# Design review: an antibody Fv against a Terfezia boudieri hydrophobin

The target is a hydrophobin from Terfezia boudieri ATCC MYA-4762.

Target sequence: MQLLTLAALTLSLFTTLTIADLTHQPTCHTTVYTCKGNIKCCTMPLQTGGTADVAAYCSPLNMTEQGCGVLNPICCRYDAEEALTPRGFTYLGCSNPGITHL

Starting Fv: VH: EVKLLESGGGLVQPGGSLKLSCAASGFTISNHYMNWVRQAPGKGLEWIGEIQPNNGKTNYTPSLKDKFIISRDNAKNTLYLQMIKVRSEDTALYYCVREDVTTFRFESWGQGTLVTVSA VL: QAVVTQESALTTSPGETVTLTCRSSTGAVTTSNYANWVQEKPDHLFTGLIGGTSNRVPGVPARFSGSLIGDKAALTITGAQTEDEAIYFCALWIFNVTVFGGGTKLTVL

The two are predicted to dock like this:
Amino acid sequence: MQLLTLAALTLSLFTTLTIADLTHQPTCHTTVYTCKGNIKCCTMPLQTGGTADVAAYCSPLNMTEQGCGVLNPICCRYDAEEALTPRGFTYLGCSNPGITHL
Amino acid sequence: EVKLLESGGGLVQPGGSLKLSCAASGFTISNHYMNWVRQAPGKGLEWIGEIQPNNGKTNYTPSLKDKFIISRDNAKNTLYLQMIKVRSEDTALYYCVREDVTTFRFESWGQGTLVTVSA
Amino acid sequence: QAVVTQESALTTSPGETVTLTCRSSTGAVTTSNYANWVQEKPDHLFTGLIGGTSNRVPGVPARFSGSLIGDKAALTITGAQTEDEAIYFCALWIFNVTVFGGGTKLTVL
């Protein structure tokens, strides 16, 4: 109920935005990720400080051409150790991907 | 012992097609990055492309996309390179290269197979 | 298209330390470029040395080491030997493809 009203309100505010707001588009950039492995989309940033760096609470699906949206892209080797948790998949043996904006 | 043996090279006319093979033993090819690399006479190394572990996704040098198709047969433990509409500049030694998924080393190289494109 | 640049030739002497470099046209080389070093000896004998910037292939002599120096990947041979005379290629992972450099001819006098 409250979540539906928030979604409807944000949609209404977005649809009443002026033409000038819609015509002011930022320059599009092509983001290229450097990763030898799978890029996972995770709710947590890369967790460091242990014996291995961890991608926590990730989708089991690899990142697509659409990117991770608001989720964190994390580069996990193909041999990264996988564990299923109630919040999603966790991977050991990961790193931040390299990022290049073209 | 890890071994990579390329075959299927030879003389081919321009515009022809050729399929190279790399027979692998001592490891399972689907668990590794498998690469094709070539060296034209008197030239350096050129990476053609890879096939990735498990998912079998391929990546190619952009200028060589559409000229080559990399595939593998997991039951035969064999890597392939299909060459399409070959040209004289495709004359080279073609190498099959195993790359480690943990350390990313180009650890094992075959002896190469020679492709000669001549009218 | 990214370009990977190496010294065309270097000369050293037995016992000396020599460093070969590998530069990317796209910017600084980092560990996310997974630098590889490969040795070519006559006739077309290729041997992997280093991958993932610094991981030595088993059996490669300890005098070979890989690192990042400034904006470049580097192969250092500490105490060069006459048998190290060869052509050395680097490869970088850039834009999801591997790009080889032109190779460095190392002469050991």

All structures and binding outcomes described here come from computation, and none has been measured.

## The VH loops and the surroundings of target Lys36

The first variant is VH Thr102Arg (numbering is sequential along each chain). This CDR-H3 threonine rests against target Arg77 and hydrogen-bonds to target Asp79. Once the edit is made, the binder is predicted to grip the target about as tightly as the starting design, which remains the current lead. The arginine forms a salt bridge with Asp79 but brings its positive charge close to Arg77, and VH Tyr33 loses a hydrogen bond to the backbone of target Gly37. The gain and the costs may cancel.

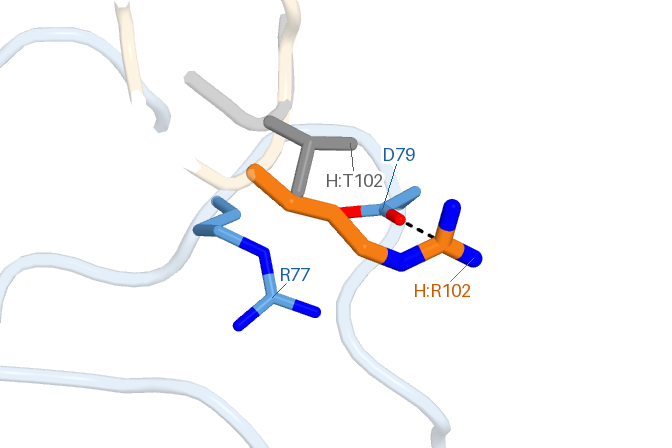
VH Thr102Arg, with the old side chain in gray, the new one in orange, and target Arg77 and Asp79 in blue. Each close-up shows one of several predicted models, with close polar atoms joined by dashes; a bond that most other predictions lack is treated as absent in the text.

VL Tyr34Ala changes a CDR-L1 tyrosine that lies against target Lys36 and hydrogen-bonds to its backbone. For this variant, the interface is predicted to bind worse. No reliable bound arrangement emerges, so the new contacts are unknown. A methyl group can supply neither the ring's surface nor its hydroxyl, which probably accounts for the loss.

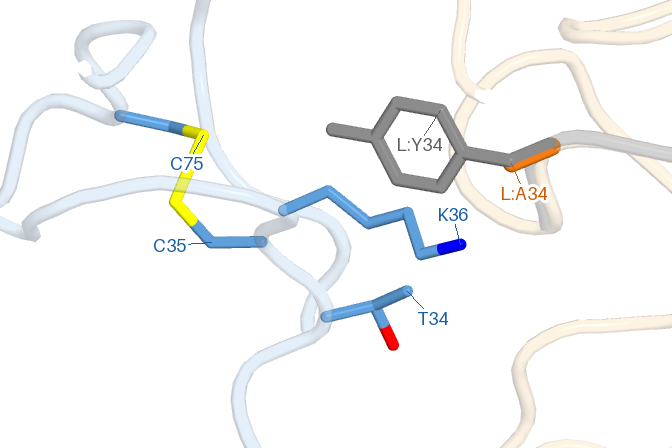
VL Tyr34Ala, overlaid on the earlier design's pose, with target Thr34, Cys35, Lys36 and Cys75.

VH Asn55Glu replaces a CDR-H2 asparagine that only grazes target Tyr78. Per the model, the edit greatly enhances recognition of the target, and the variant becomes the current lead. The glutamate makes no lasting contact with the target, so contacts do not explain the gain. Longer-range attraction to target Lys36 and Arg77 is one untested possibility.

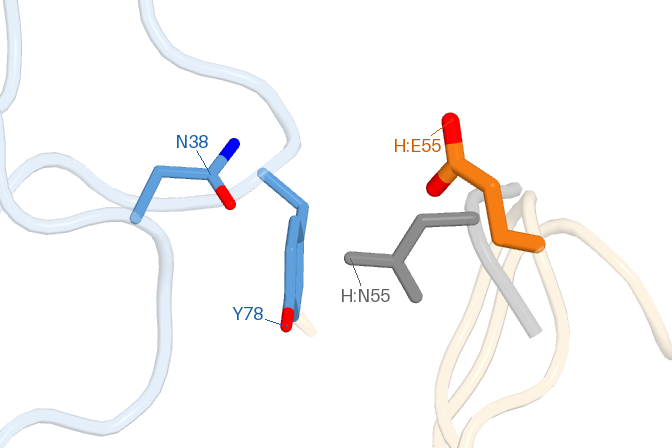
VH Asn55Glu, shown with target Asn38 and Tyr78.

VL Trp93Lys edits a CDR-L3 tryptophan that sits against target Lys36. In the prediction, the variant looks like a far worse binder than the current lead. It cannot be placed on the target with confidence. The likely trouble is that a broad aromatic face, which suits the hydrocarbon stem of Lys36, gives way to a flexible chain that repels its charged tip.

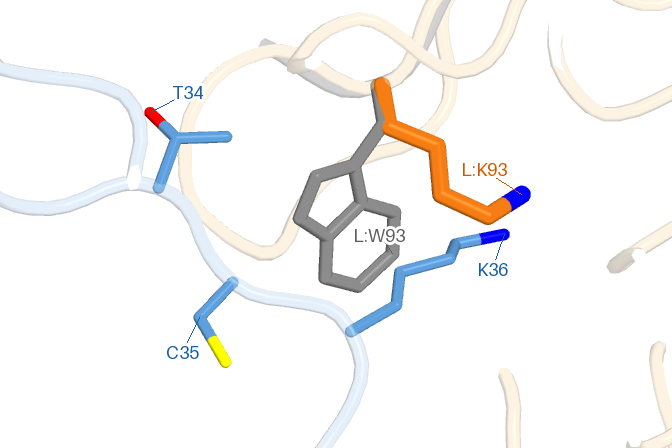
VL Trp93Lys, overlaid on the earlier design's pose, with target Thr34, Cys35 and Lys36.

VH Pro53Tyr replaces the CDR-H2 proline that leans on target Tyr78. Relative to the current lead, predicted binding deteriorates sharply. There is no dependable model of the new contacts. Proline is compact and restricts the backbone, so a tyrosine may both crowd Tyr78 and loosen the loop.

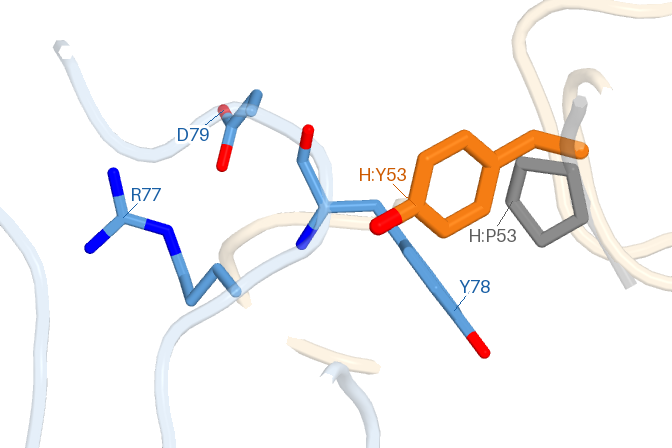
VH Pro53Tyr, overlaid on the earlier design's pose, with target Arg77, Tyr78 and Asp79.

VH Pro53Leu exchanges the same proline beside target Tyr78 for a branched aliphatic residue. The prediction: a much worse binder. The bound arrangement is again uncertain. Since an aromatic and an aliphatic replacement both fare poorly, the position seems to depend on proline's shape or rigidity more than on hydrophobicity.

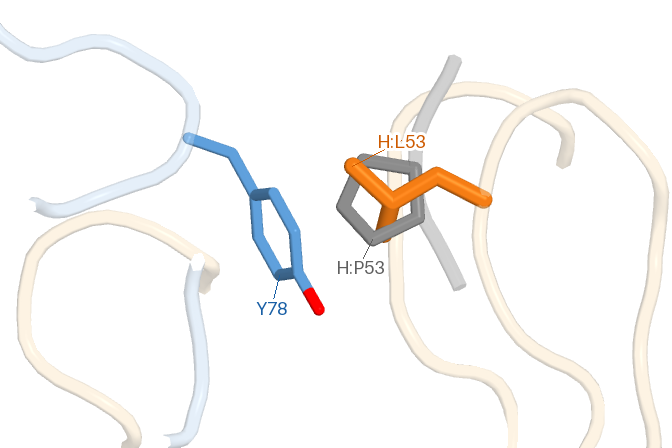
VH Pro53Leu, shown with target Tyr78.

## CDR-L3 and its neighbouring loops

VL Phe95Tyr adds a hydroxyl to a CDR-L3 ring that touches target Val32 and Thr100. With this edit made, the binder is expected to hold the target about as tightly as the current lead does, and the edit is not kept. The tyrosine retains the contact with Thr100 but not with Val32. Its hydroxyl gains no hydrogen bond to the target, so the added polarity appears to offer little.

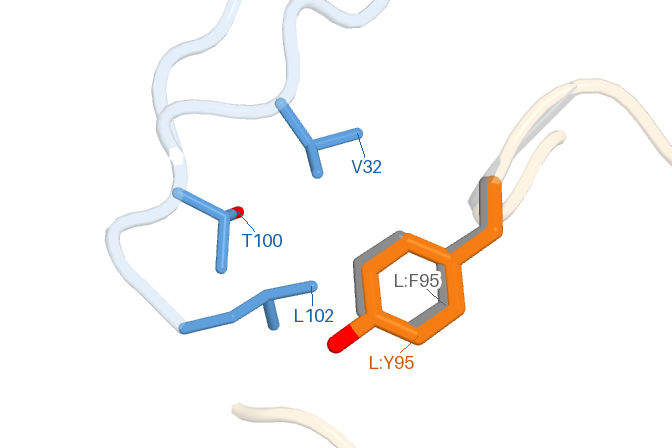
VL Phe95Tyr, shown with target Val32, Thr100 and Leu102.

VH Asp100Glu lengthens a CDR-H3 aspartate that has no consistent contact with the target. For this variant, the modelled interface binds far worse. No trustworthy complex results, and no lost target contact at this position explains the drop. Because the charge is unchanged, the aspartate's shorter reach may matter for shaping the loop, whose adjacent VH Glu99 forms a salt bridge with target Lys36.

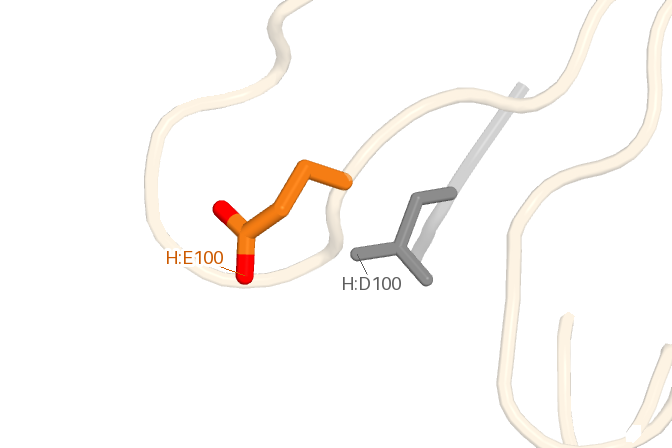
VH Asp100Glu, with no target residue near enough to be drawn.

VL Trp93Arg puts an arginine in place of the tryptophan lying against target Lys36. Per the model, the edit severely impairs recognition of the target. The variant's placement is unresolved. Arginine has a flat end group that can stack, yet it fares as lysine does, which suggests that a cation is a poor substitute for an aromatic ring here.

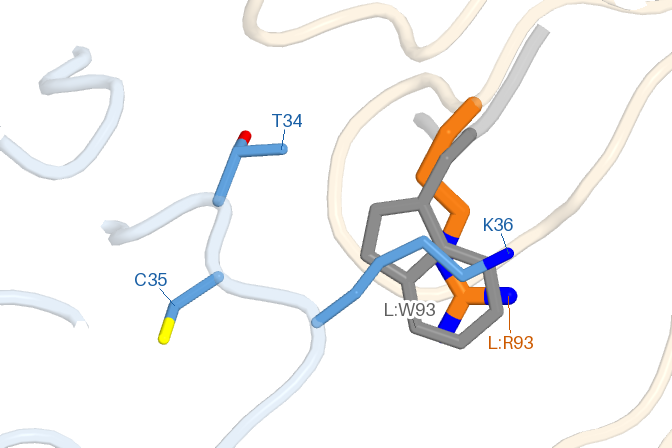
VL Trp93Arg, shown with target Thr34, Cys35 and Lys36.

VL Phe95Ile swaps the ring touching target Val32 and Thr100 for a smaller, branched side chain. The variant looks like a better binder in the prediction and becomes the current lead. The isoleucine settles against target Thr34 instead, and VL Trp93 gains contact with target Cys35, while VH Tyr33 loses its hydrogen bond to the backbone of target Gly37. A more compact residue may let CDR-L3 sit more snugly along this strand of the target.

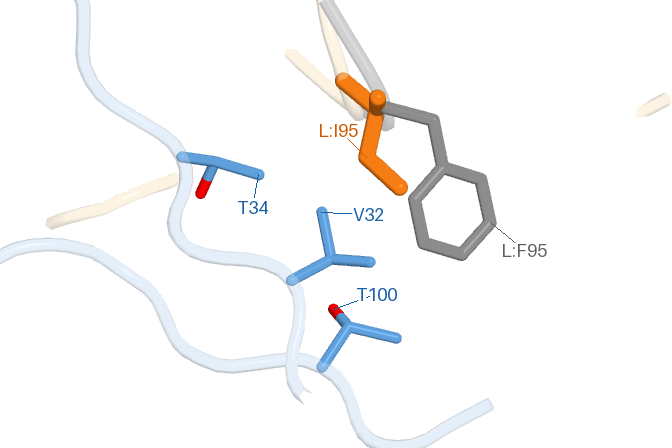
VL Phe95Ile, shown with target Val32, Thr34 and Thr100.

VL Tyr34Met replaces the CDR-L1 tyrosine that flanks target Lys36 and hydrogen-bonds to its backbone. Relative to the current lead, computed binding deteriorates greatly. The complex is too uncertain for its contacts to be read. Methionine offers hydrophobic bulk that alanine lacks, but that apparently cannot stand in for a rigid ring bearing a hydroxyl.

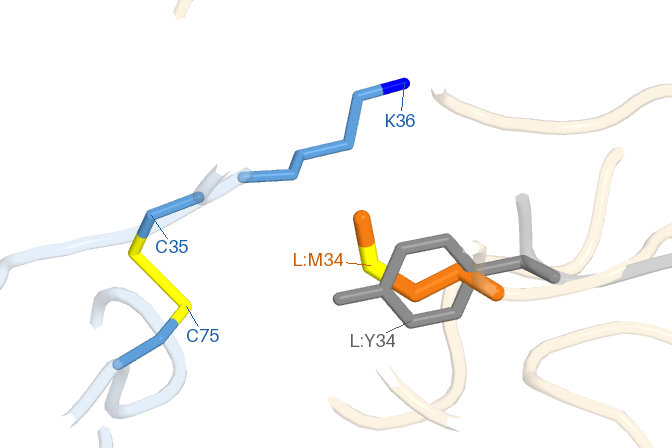
VL Tyr34Met, shown with target Cys35, Lys36 and Cys75.

VL Asn96Tyr changes a CDR-L3 asparagine that has no stable partner on the target. The predicted result: a better binder, which takes over as the current lead. The tyrosine lies against target Thr34 and hydrogen-bonds to the backbone of target Cys35. VL Ile95 also gains contact with target Thr100, though VL Ser32 loses a hydrogen bond to the backbone of target Gly98. The longer side chain probably helps by spanning a gap that asparagine leaves open.

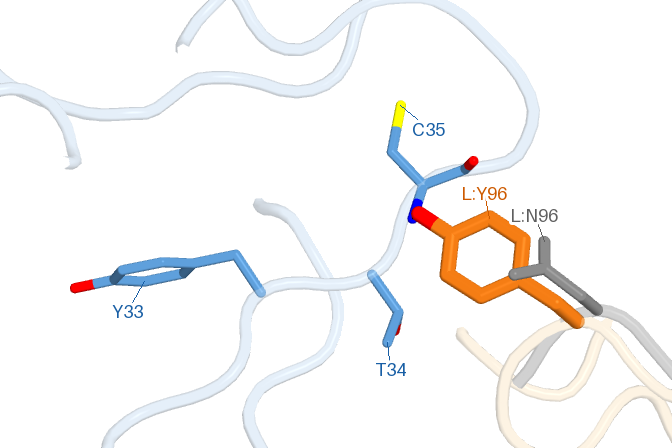
VL Asn96Tyr, shown with target Tyr33, Thr34 and Cys35.

## VH contacts along target Arg77 to Asp79

VH Thr102Phe replaces the CDR-H3 threonine that hydrogen-bonds to target Asp79. Once the edit is made, the binder is predicted to grip the target far more loosely than the current lead does. The ring touches target Arg77 and Asp79 but cannot make that hydrogen bond, and VL Tyr96 loses its own bond to the backbone of target Cys35. Given that arginine is tolerated in the starting design, the lack of a polar partner for Asp79 seems a likelier cause than size alone.

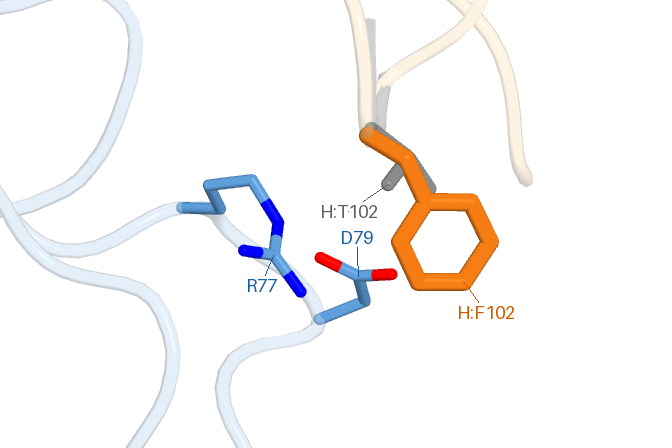
VH Thr102Phe, shown with target Arg77 and Asp79.

VH Tyr33Arg edits a CDR-H1 tyrosine that rests on target Tyr78. For this variant, the interface is computed to bind much the same, and the current lead stays. The arginine lies along target Lys36, bringing like charges together. Meanwhile VL Ser32 and VL Tyr96 gain hydrogen bonds to the backbones of target Gly98 and target Tyr33, respectively. These may offset the repulsion and the lost ring contact.

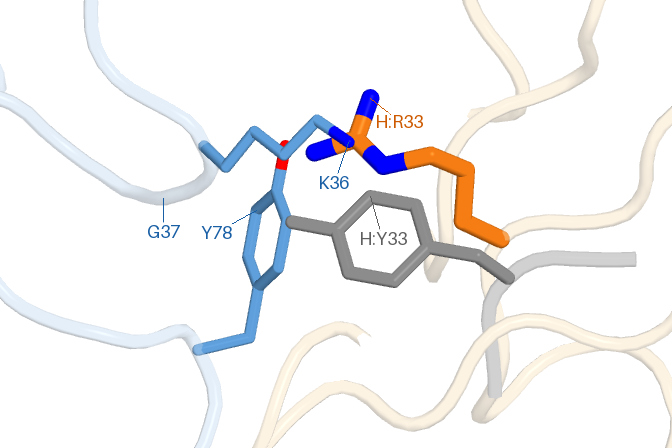
VH Tyr33Arg, shown with target Lys36, Gly37 and Tyr78.

## VL contacts at target Lys36 and Gly98

VL Tyr34Trp enlarges the CDR-L1 ring that, in the current lead, presses against target Lys36. Per the model, the edit strongly impairs recognition of the target. The tryptophan still touches Lys36, but VL Ile95 loses contact with target Thr100. The larger ring may disturb how VL sits. Together with the alanine and methionine results, this suggests a site closely matched to tyrosine.

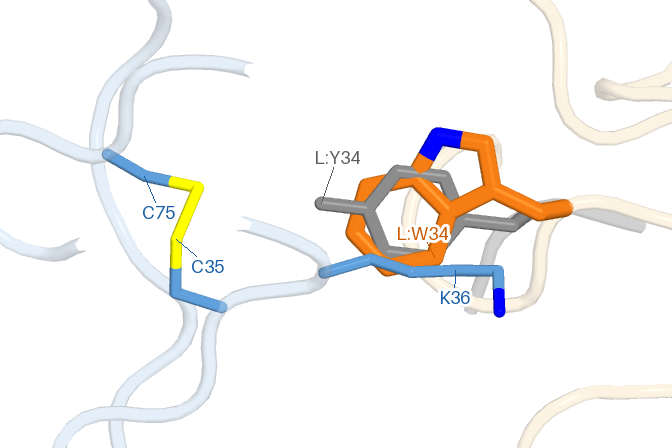
VL Tyr34Trp, shown with target Cys35, Lys36 and Cys75.

VL Trp93Lys is next tried in the current lead, where the tryptophan contacts target Thr34, Cys35 and Lys36. As modelled, the variant looks like a far worse binder. It has no well-defined position on the target. The edits at VL positions 95 and 96 apparently cannot compensate for trading this ring for a positive charge beside Lys36.

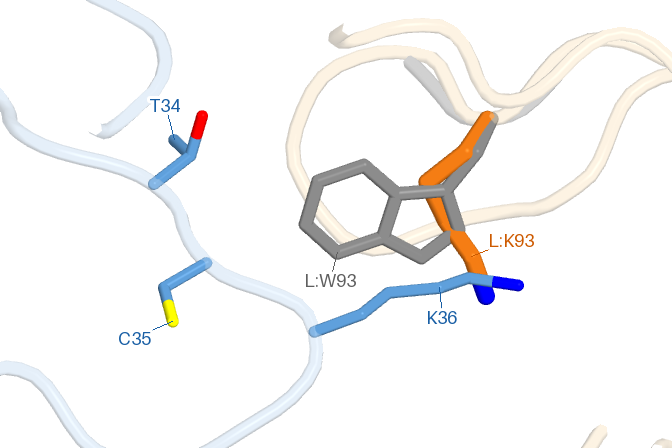
VL Trp93Lys, superimposed on the earlier design's pose, with target Thr34, Cys35 and Lys36.

VL Ser32Glu changes a CDR-L1 serine that lightly brushes target Asn96, Pro97 and Gly98. Relative to the current lead, predicted binding deteriorates. The glutamate finds no steady partner. VL Tyr96 gains side-chain contact with target Cys35, but VL Trp93 parts from target Thr34 and VL Ile95 from target Thr100. A longer, charged side chain may fit poorly against this uncharged stretch and shift the nearby contacts.

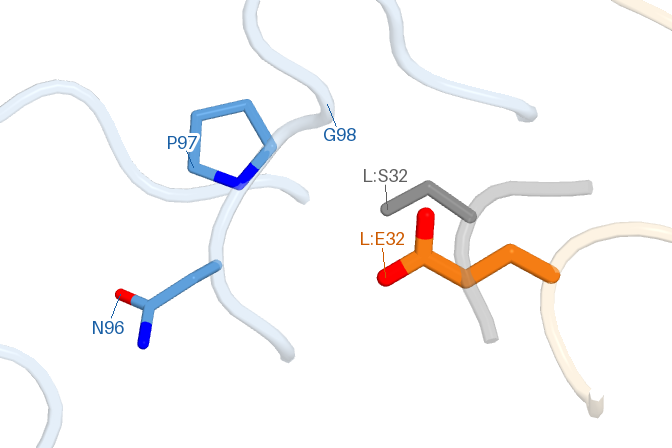
VL Ser32Glu, shown with target Asn96, Pro97 and Gly98.

VL Trp93Phe puts a smaller ring in place of the tryptophan touching target Thr34, Cys35 and Lys36. The prediction: a better binder, and the edit is kept. The phenylalanine retains Cys35 and Lys36 while giving up Thr34, and VL Ser32 regains its hydrogen bond to the backbone of target Gly98. Unlike lysine and arginine, it preserves an uncharged aromatic face, and its smaller size may let the VL loops settle more comfortably.

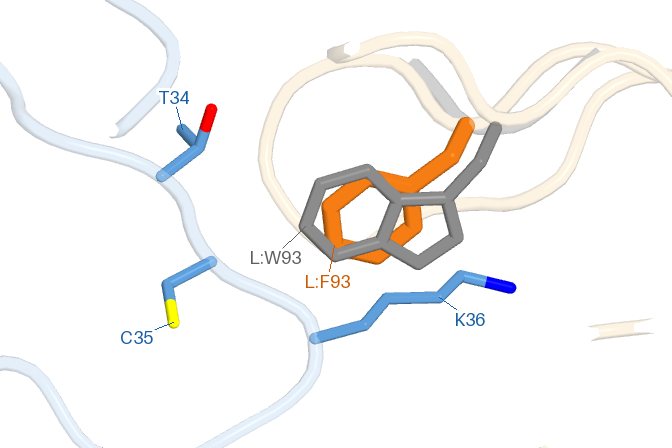
VL Trp93Phe, shown with target Thr34, Cys35 and Lys36.

## The interface as a whole

The best design overall is VH Asn55Glu + VL Trp93Phe + VL Phe95Ile + VL Asn96Tyr. It is predicted to bind far better than the starting Fv, and its interface is modelled with confidence.

Final Fv: VH: EVKLLESGGGLVQPGGSLKLSCAASGFTISNHYMNWVRQAPGKGLEWIGEIQPNEGKTNYTPSLKDKFIISRDNAKNTLYLQMIKVRSEDTALYYCVREDVTTFRFESWGQGTLVTVSA VL: QAVVTQESALTTSPGETVTLTCRSSTGAVTTSNYANWVQEKPDHLFTGLIGGTSNRVPGVPARFSGSLIGDKAALTITGAQTEDEAIYFCALFIIYVTVFGGGTKLTVL

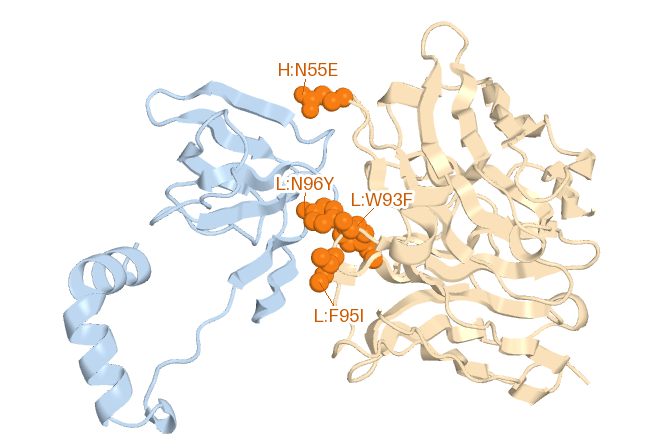
The whole final complex, with the target in pale blue, the binder in pale orange, and the side chains that differ from the start as orange spheres.

The predictions favor a binder that surrounds target Lys36 with aromatic rings and gives its charge a partner. VH Tyr33, VH Phe104, VL Tyr34 and VL Phe93 supply the rings, both tyrosines hydrogen-bond to its backbone, and VH Glu99 provides the salt bridge. Tyrosine is preferred at VL 34 over every alternative tried, and phenylalanine at VL 93. VH 33 seems more forgiving, since it accepts arginine.

Along target Thr34 and Cys35, the predictions favor a compact hydrophobic isoleucine at VL 95 and a tyrosine at VL 96 that reaches the backbone. A small serine at VL 32 suits the backbone of target Gly98. On the VH side, Pro53 and Gln52 meet target Tyr78, while Val101 and a hydrogen-bond donor at position 102 meet target Asp79. The roles of VH Gln52, Glu99, Val101 and Phe104 rest on modelled contacts alone, as no variant changes them. Glutamate at VH 55 and aspartate at VH 100 are strongly favored even though neither steadily touches the target.

The predictions argue against a positive charge at VL 93, a bulky replacement for VH Pro53, a nonpolar ring at VH 102, and glutamate at either VL 32 or VH 100.